A binder for this site on a helix-turn-helix transcriptional regulator from Pseudomonadota faced a mixed chemical problem. Leucine, valine and alanine offered nonpolar surface to cover, but beside them lay charged and polar groups that would give up their water only at a cost. The binder was a 124-residue nanobody, with three loops, CDR1, CDR2 and CDR3, available to meet both demands.

Target sequence: NVMSDKKEQPPKLTFGKHLARLRDIAGLTLRQVEEATGKDVSNAYLSQLENDKIAKPSPNVLHVLAGLYKTSYEDLMDRAGYLSAENARKAATFAVGDLTP

Starting nanobody: QVQLVESGGGLVQAGDSLTLSCAASGRTDSLWNMGWFRQHPGKEREFVASIFLPLGRTYYADSVKGRFTISRDDVKNMVYLQMNSLKPEDTAVYYCAASPKFIRDFGPEEYDYWGQGTQVTVSS

Computed backbone of the complex, before any changes:
Amino acid sequence: NVMSDKKEQPPKLTFGKHLARLRDIAGLTLRQVEEATGKDVSNAYLSQLENDKIAKPSPNVLHVLAGLYKTSYEDLMDRAGYLSAENARKAATFAVGDLTP
Amino acid sequence: QVQLVESGGGLVQAGDSLTLSCAASGRTDSLWNMGWFRQHPGKEREFVASIFLPLGRTYYADSVKGRFTISRDDVKNMVYLQMNSLKPEDTAVYYCAASPKFIRDFGPEEYDYWGQGTQVTVSS
Repeated sequence: NVMSDKKEQPPKLTFGKHLARLRDIAGLTLRQVEEATGKDVSNAYLSQLENDKIAKPSPNVLHVLAGLYKTSYEDLMDRAGYLSAENARKAATFAVGDLTP
Repeated sequence: QVQLVESGGGLVQAGDSLTLSCAASGRTDSLWNMGWFRQHPGKEREFVASIFLPLGRTYYADSVKGRFTISRDDVKNMVYLQMNSLKPEDTAVYYCAASPKFIRDFGPEEYDYWGQGTQVTVSS
């Protein structure tokens, strides 16, 4: 149903462009994201991700970016194409555990 | 438009512990970094500790590592400095500081907002 798509309006944003918008709102450069995340998200990987060159973005990266950009991890996972109710619950549970010191 | 108010300073003996608090108000959702500086008599302000608010990463001056801990309460918009094993050389006015931008260098000029300071005096 891509051909008769009514999502033309604002949907416009691919996943990568959505991330780029979030970074712009945060006021961070690609390098600053790399530094702020302790290199958990490299400059190069984020550039490729924002340019839609990564077919399956890492869920761990999305979790870190959600924290950094102060946005919903579940929303990012959904936009990236991972979301089912089961997968979202599992990802949220494990990612929180993985990020504790 | 951020206001910072420190509390918890006082006179203690060497070896004691003390917790400083910093209450932030105003546009606190714009803050990226909060931290503590201290100023010894006749000296420049020096970095003590910082927390990067989005991810909770902490940073410490070498002189306080292992003794001081910075933490936060995002619900109350509070940042704390737990100071253990205090030494007379920790005597200083302690300032809470905040920045609405990502900073890599913990110099005082990187911080836009400052509290009035709270005195900590450690007697031997």

Residues are numbered sequentially along each chain, not by an antibody scheme. All structures and effects described here were computed, and none was measured by experiment.

In the starting model, the binder's CDR1 placed Trp32 against target Ala26 and Leu28, while the backbone of its Asp29 hydrogen-bonded to target Lys70. In CDR2, Phe52, Pro54 and Leu55 gathered around target Leu68. In CDR3, Phe102 lay on target Leu28, Gln32 and Ala36, and Arg104 formed a salt bridge with target Glu35.

## Candidate 1: Pro54 and Phe102

The P54S, F102N variant was predicted to engage the target less strongly than the starting design did. Binder Pro54 had rested on target Leu68, and binder Phe102 on target Leu28, Gln32 and Ala36. With small polar side chains in both places, the complex could not be modelled reliably. Lost nonpolar surface was a plausible cause, though neither edit could be blamed alone. Both were dropped.

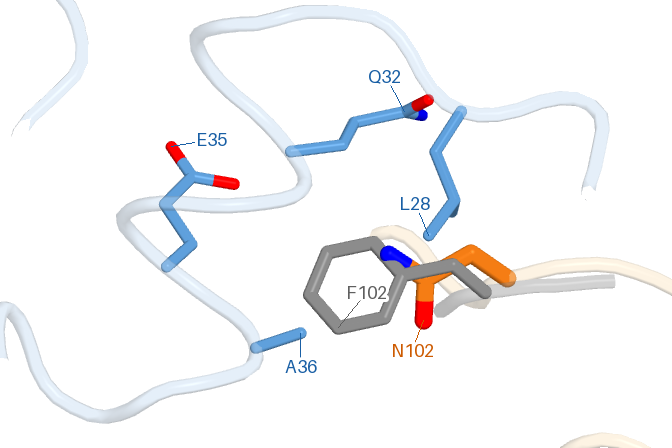
F102N laid onto the earlier design's pose near target Leu28, Gln32, Glu35 and Ala36, with the old side chain gray, the new one orange and target residues blue. Only one of the repeated predictions is pictured each time, with dashes for its possible hydrogen bonds; the discussion ignores those that don't recur across predictions.

## Candidate 2: Leu31 and Leu55

Judged against the starting design, the L31Y, L55W variant had a looser predicted hold on the target. Binder Leu31 had only grazed target Lys70, but binder Leu55 had nestled among target Thr37, Val64, Gly67 and Leu68. No dependable pose emerged for the variant. Tryptophan may have been too bulky for the leucine's niche, although the tyrosine could also have contributed. Both leucines stayed.

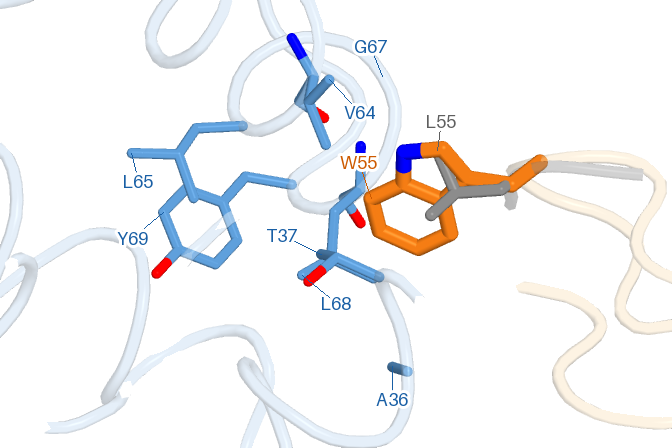
L55W laid onto the earlier design's pose, with target residues including Thr37, Val64, Gly67 and Leu68.

## Candidate 3: Phe52

With F52L adopted, the target was expected to be held about as tightly as before. In CDR2, the phenylalanine had touched target Ala36 and Leu68, whereas the smaller leucine reached only Ala36. Binder Trp32 gained contact with target Leu68, perhaps making up the difference. The edit was not carried forward.

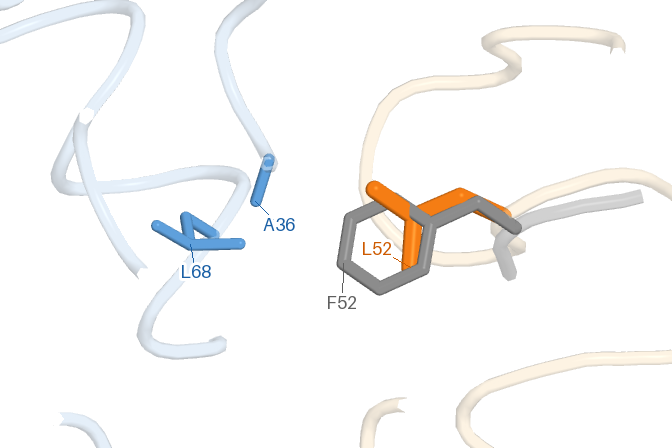
F52L beside target Ala36 and Leu68.

## Candidate 4: Leu55

The L55I variant engaged the target less strongly, by prediction, than the starting design did. The leucine's fit against target Thr37, Val64, Gly67 and Leu68 gave way to an uncertain placement of the binder. Isoleucine is just as large and similarly nonpolar, but it branches closer to the backbone. This single edit therefore suggested that shape mattered here, in keeping with the tryptophan result. Leu55 was retained.

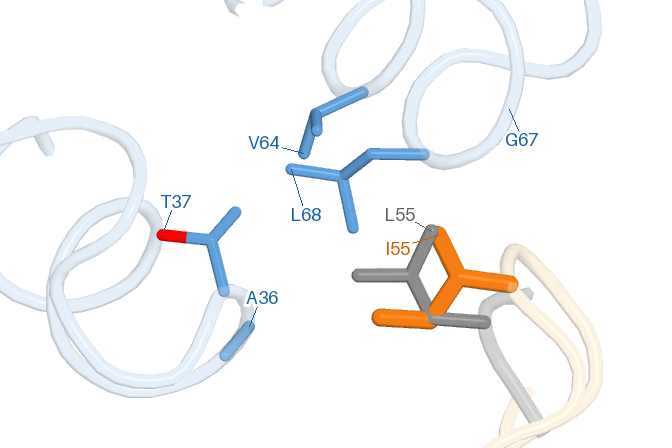
L55I among target Ala36, Thr37, Val64, Gly67 and Leu68.

## Candidate 5: Phe102 and Arg104

Compared with the starting design, the F102Y, R104S variant had a firmer modelled hold. Binder Tyr102 preserved the ring's packing on target Leu28, Gln32 and Ala36 and added a hydrogen bond to target Glu35. Binder Ser104 merely brushed that glutamate, so the salt bridge was gone.

Exposed salt bridges often contribute little, because water already satisfies both charges, whereas a hydroxyl on a well-seated ring can add a bond without sacrificing packing. That may explain the gain, but the credit belonged to the pair. This became the best design so far.

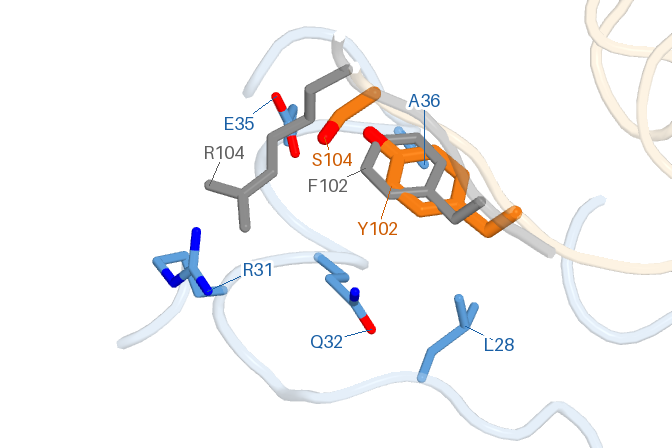
F102Y and R104S with target Leu28, Arg31, Gln32, Glu35 and Ala36.

## Candidate 6: Asp29

Were D29F adopted, the target would be held far more weakly, according to the prediction. Binder Asp29 had bonded to target Lys70 through its backbone, and the variant had no trustworthy pose. Phenylalanine has the same backbone groups, so that contact did not readily explain the loss. The aspartate may have helped shape CDR1, and it was kept.

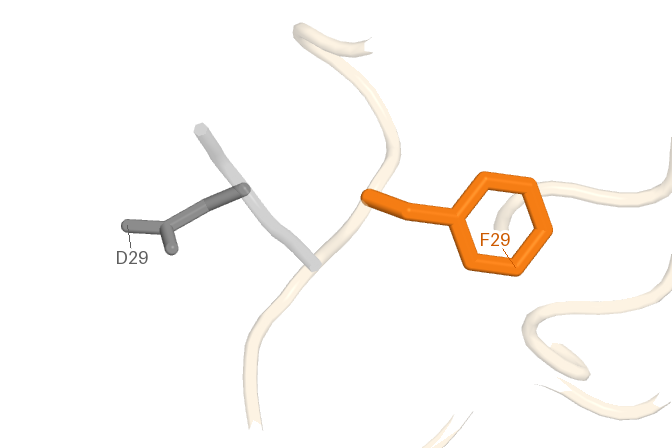
D29F laid onto the earlier design's pose, with no target residue close enough to be drawn.

## Candidate 7: Tyr102 and Ser104

The Y102V, S104N variant was computed to engage the target far less strongly than the best design so far did. Its position on the target was left unresolved. Valine offered neither the broad ring that had covered target Leu28, Gln32 and Ala36 nor the hydroxyl that had reached target Glu35. That seemed the likelier cause, although asparagine also added bulk beside the glutamate. Neither edit was kept.

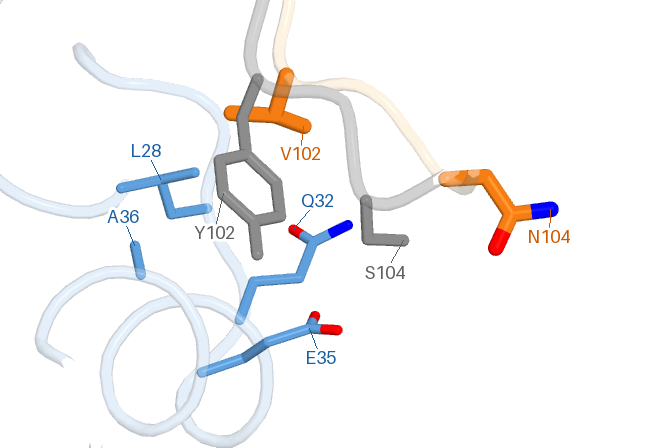
Y102V and S104N laid onto the earlier design's pose near target Leu28, Gln32, Glu35 and Ala36.

## Candidate 8: Ser30 and Ser104

Set against the best design so far, the S30E, S104L variant had a much looser predicted hold. Binder Ser30 had made no lasting contact and binder Ser104 had only skimmed target Glu35, yet replacing them left no convincing pose. Leucine could have crowded the carboxylate without bonding to it, or the new charge could have disturbed CDR1. The contacts did not settle the matter, and both serines remained.

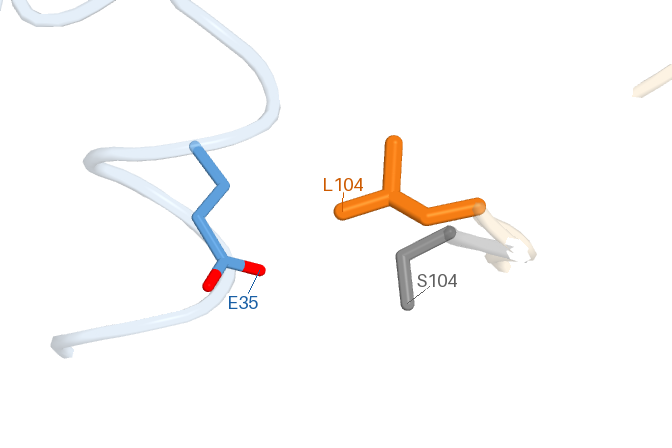
S104L next to target Glu35.

## Candidate 9: Asn33 and Pro100

With N33F and P100L in place, the target was expected to be held more tightly than by the best design so far. Neither position, one in CDR1 and one in CDR3, touched the target consistently before or after, so direct contact could not explain the gain.

Each did lie close in sequence to a contacting aromatic residue, and the edits may have helped settle the loops. In this design's model, binder Tyr102 also packed against target Glu35 and hydrogen-bonded to the backbone of target Ala36, while binder Ser104 hydrogen-bonded to Glu35. The pair was carried forward together.

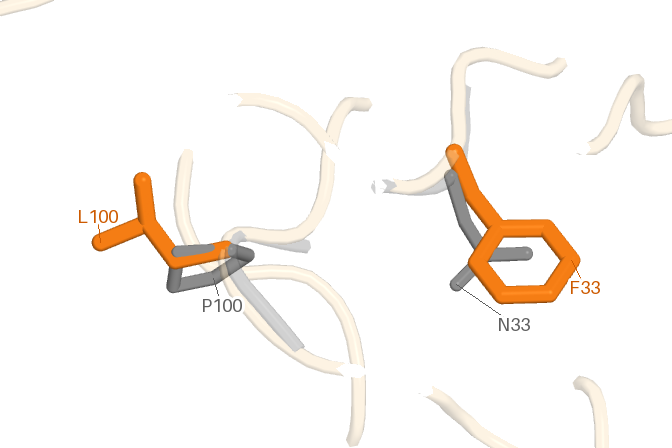
N33F and P100L, with no target residue close enough to be drawn.

## Candidate 10: Tyr102 and Ser104

The Y102R, S104D variant was modelled as engaging the target much less strongly than the best design so far did. Both original residues had hydrogen-bonded to target Glu35, and the variant could not be placed with any certainty. Arginine might seem a natural partner for glutamate, but it was probably a poor substitute for the ring's packing, and aspartate put a like charge beside the target's acid. The edits were discarded.

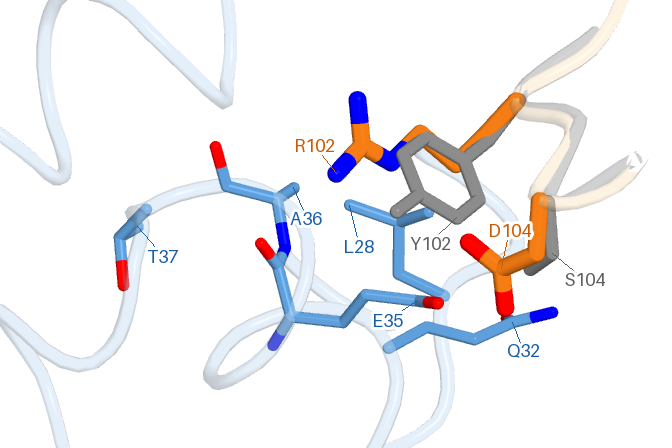
Y102R and S104D laid onto the earlier design's pose near target Leu28, Gln32, Glu35, Ala36 and Thr37.

## Candidate 11: Phe52

Judged against the best design so far, the F52L variant had a far firmer computed hold. As before, the leucine kept contact with target Ala36 and gave up target Leu68. This time binder Trp32 gained both target Leu68 and Lys70, and binder Arg57 formed a hydrogen bond to the backbone of target Ala36.

The smaller side chain may have let its neighbours settle closer to the target. Since the same edit had made little difference in candidate 3, its value appeared to depend on the edits accepted in between. This became the best design so far.

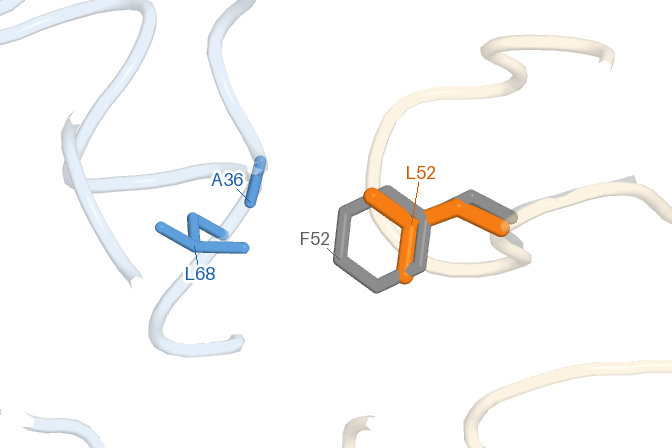
F52L with target Ala36 and Leu68.

## Candidate 12: Tyr102 and Ser104

Were Y102F and S104R adopted, restoring the starting residues, the predicted hold would be far weaker. Binder Phe102 still packed on target Leu28, Gln32 and Ala36, and binder Arg104 regained its salt bridge to target Glu35, but the tyrosine's hydrogen bonds vanished. So did the contacts that binder Trp32 and Arg57 had just gained. The tyrosine and serine pair thus seemed to support the seating of the other loops, and it stayed.

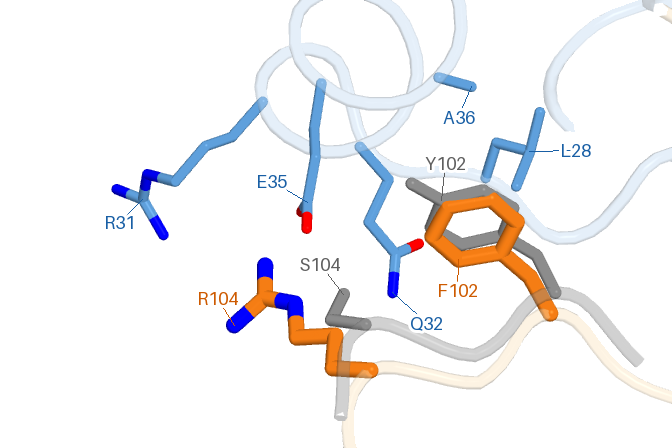
Y102F and S104R with target Leu28, Arg31, Gln32, Glu35 and Ala36.

## Candidate 13: Leu52 and Ser104

The L52A, S104T variant was predicted to engage the target far less strongly than the best design so far did. No reliable arrangement of the complex was found. Alanine may have left a gap where leucine had met target Ala36. Threonine kept a hydroxyl for target Glu35, but its extra methyl group could have misaligned it. The effects could not be separated, and neither edit was retained.

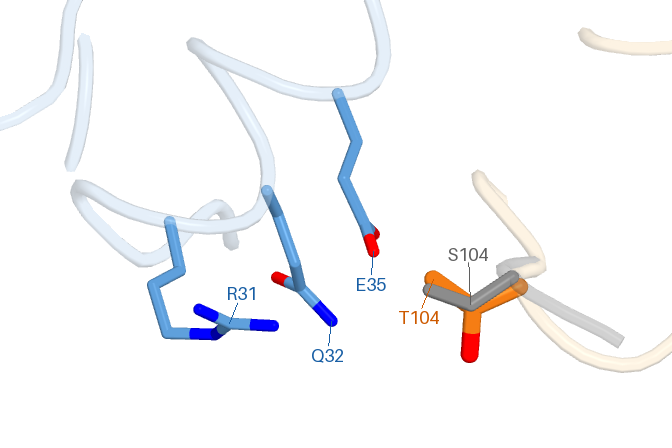
S104T near target Arg31, Gln32 and Glu35.

## Candidate 14: Ser30 and Leu31

Relative to the best design so far, the S30Y, L31E variant had a far looser modelled hold. By this stage, the backbone of binder Leu31 hydrogen-bonded to target Lys70, and binder Ser30 lightly touched the same lysine. Afterwards, Tyr30 made no persistent contact and Glu31 only grazed the lysine, forming no salt bridge despite its opposite charge. A shift in CDR1 may have cost the backbone bond. Both edits were set aside.

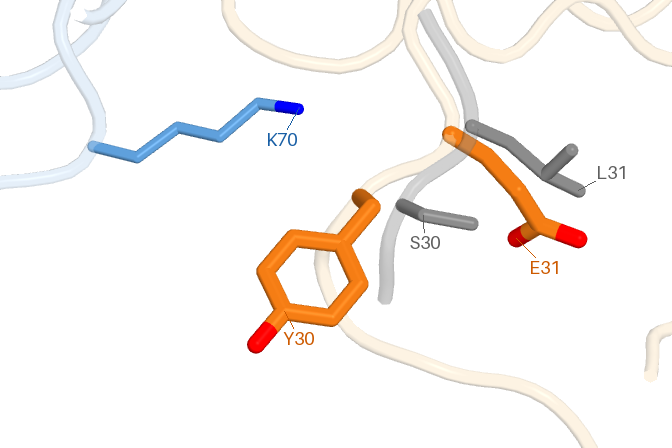
L31E and S30Y beside target Lys70.

## Candidate 15: Tyr102

With Y102I adopted, the target was expected to be held much more weakly. The variant lacked a credible pose, and this time the loss traced to position 102 alone. Isoleucine is nonpolar, but it could offer neither a flat ring for target Leu28, Gln32 and Ala36 nor hydrogen bonds to target Glu35 and the Ala36 backbone. Hydrophobicity alone was apparently insufficient, and tyrosine was kept.

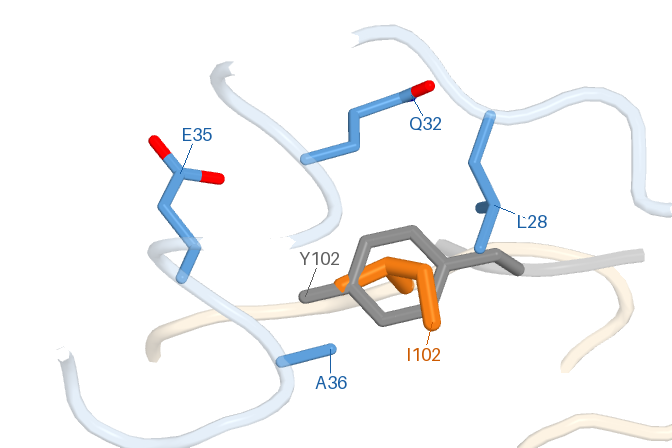
Y102I among target Leu28, Gln32, Glu35 and Ala36.

## Candidate 16: Pro54 and Tyr102

The P54T, Y102N variant engaged the target far less strongly in the prediction than the best design so far did. Its docking remained uncertain. Asparagine can hydrogen-bond but lacks the tyrosine's reach and surface, while threonine removed the rigid proline that had leaned on target Leu68. As in candidate 1, either edit could have been responsible, and both were dropped.

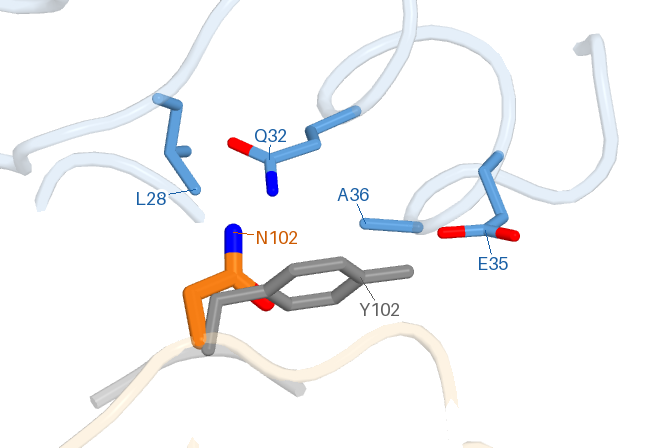
Y102N laid onto the earlier design's pose near target Leu28, Gln32, Glu35 and Ala36.

## What the target favored

The best design overall was candidate 11, carrying N33F, F52L, P100L, F102Y and R104S. Its interface was modelled with confidence, and its predicted binding was far stronger than that of the start.

Final nanobody: QVQLVESGGGLVQAGDSLTLSCAASGRTDSLWFMGWFRQHPGKEREFVASILLPLGRTYYADSVKGRFTISRDDVKNMVYLQMNSLKPEDTAVYYCAASLKYISDFGPEEYDYWGQGTQVTVSS

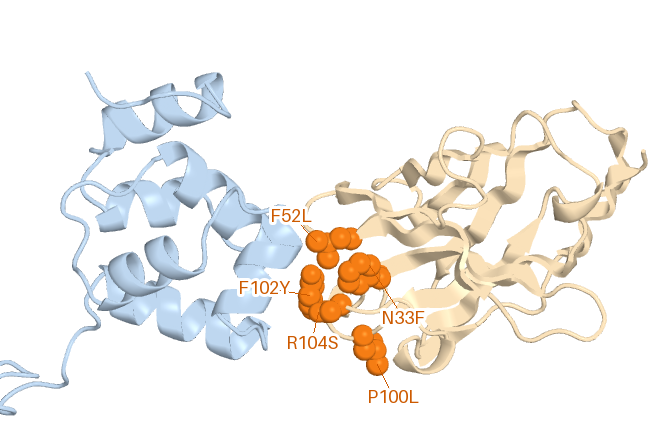
The whole final complex, with the target pale blue, the binder pale orange and side chains that differ from the start as orange spheres.

In CDR3, the predictions favored an aromatic ring at binder position 102 over target Leu28, Gln32 and Ala36, preferably tyrosine paired with a small Ser104, so that both could hydrogen-bond to target Glu35. In CDR2, they favored leucine at 55 against target Thr37, Val64, Gly67 and Leu68, with Pro54 alongside. Leucine at 52 was preferred once the other accepted edits, including the noncontacting Phe33 and Leu100, were present. In that setting, binder Trp32 spanned target Ala26, Leu28, Leu68 and Lys70, binder Arg57 met target Thr37 and the Ala36 backbone, and the backbone of binder Leu31 bonded to target Lys70.

The predictions argued against removing the ring at binder position 102, reshaping Leu55 or replacing Asp29 with phenylalanine. Less directly, since those edits came in pairs, they also argued against enlarging Ser104, shrinking position 52 to alanine, or altering Ser30, Leu31 or Pro54. Overall, they favored closely fitted packing and well-placed hydrogen bonds over added charge pairs.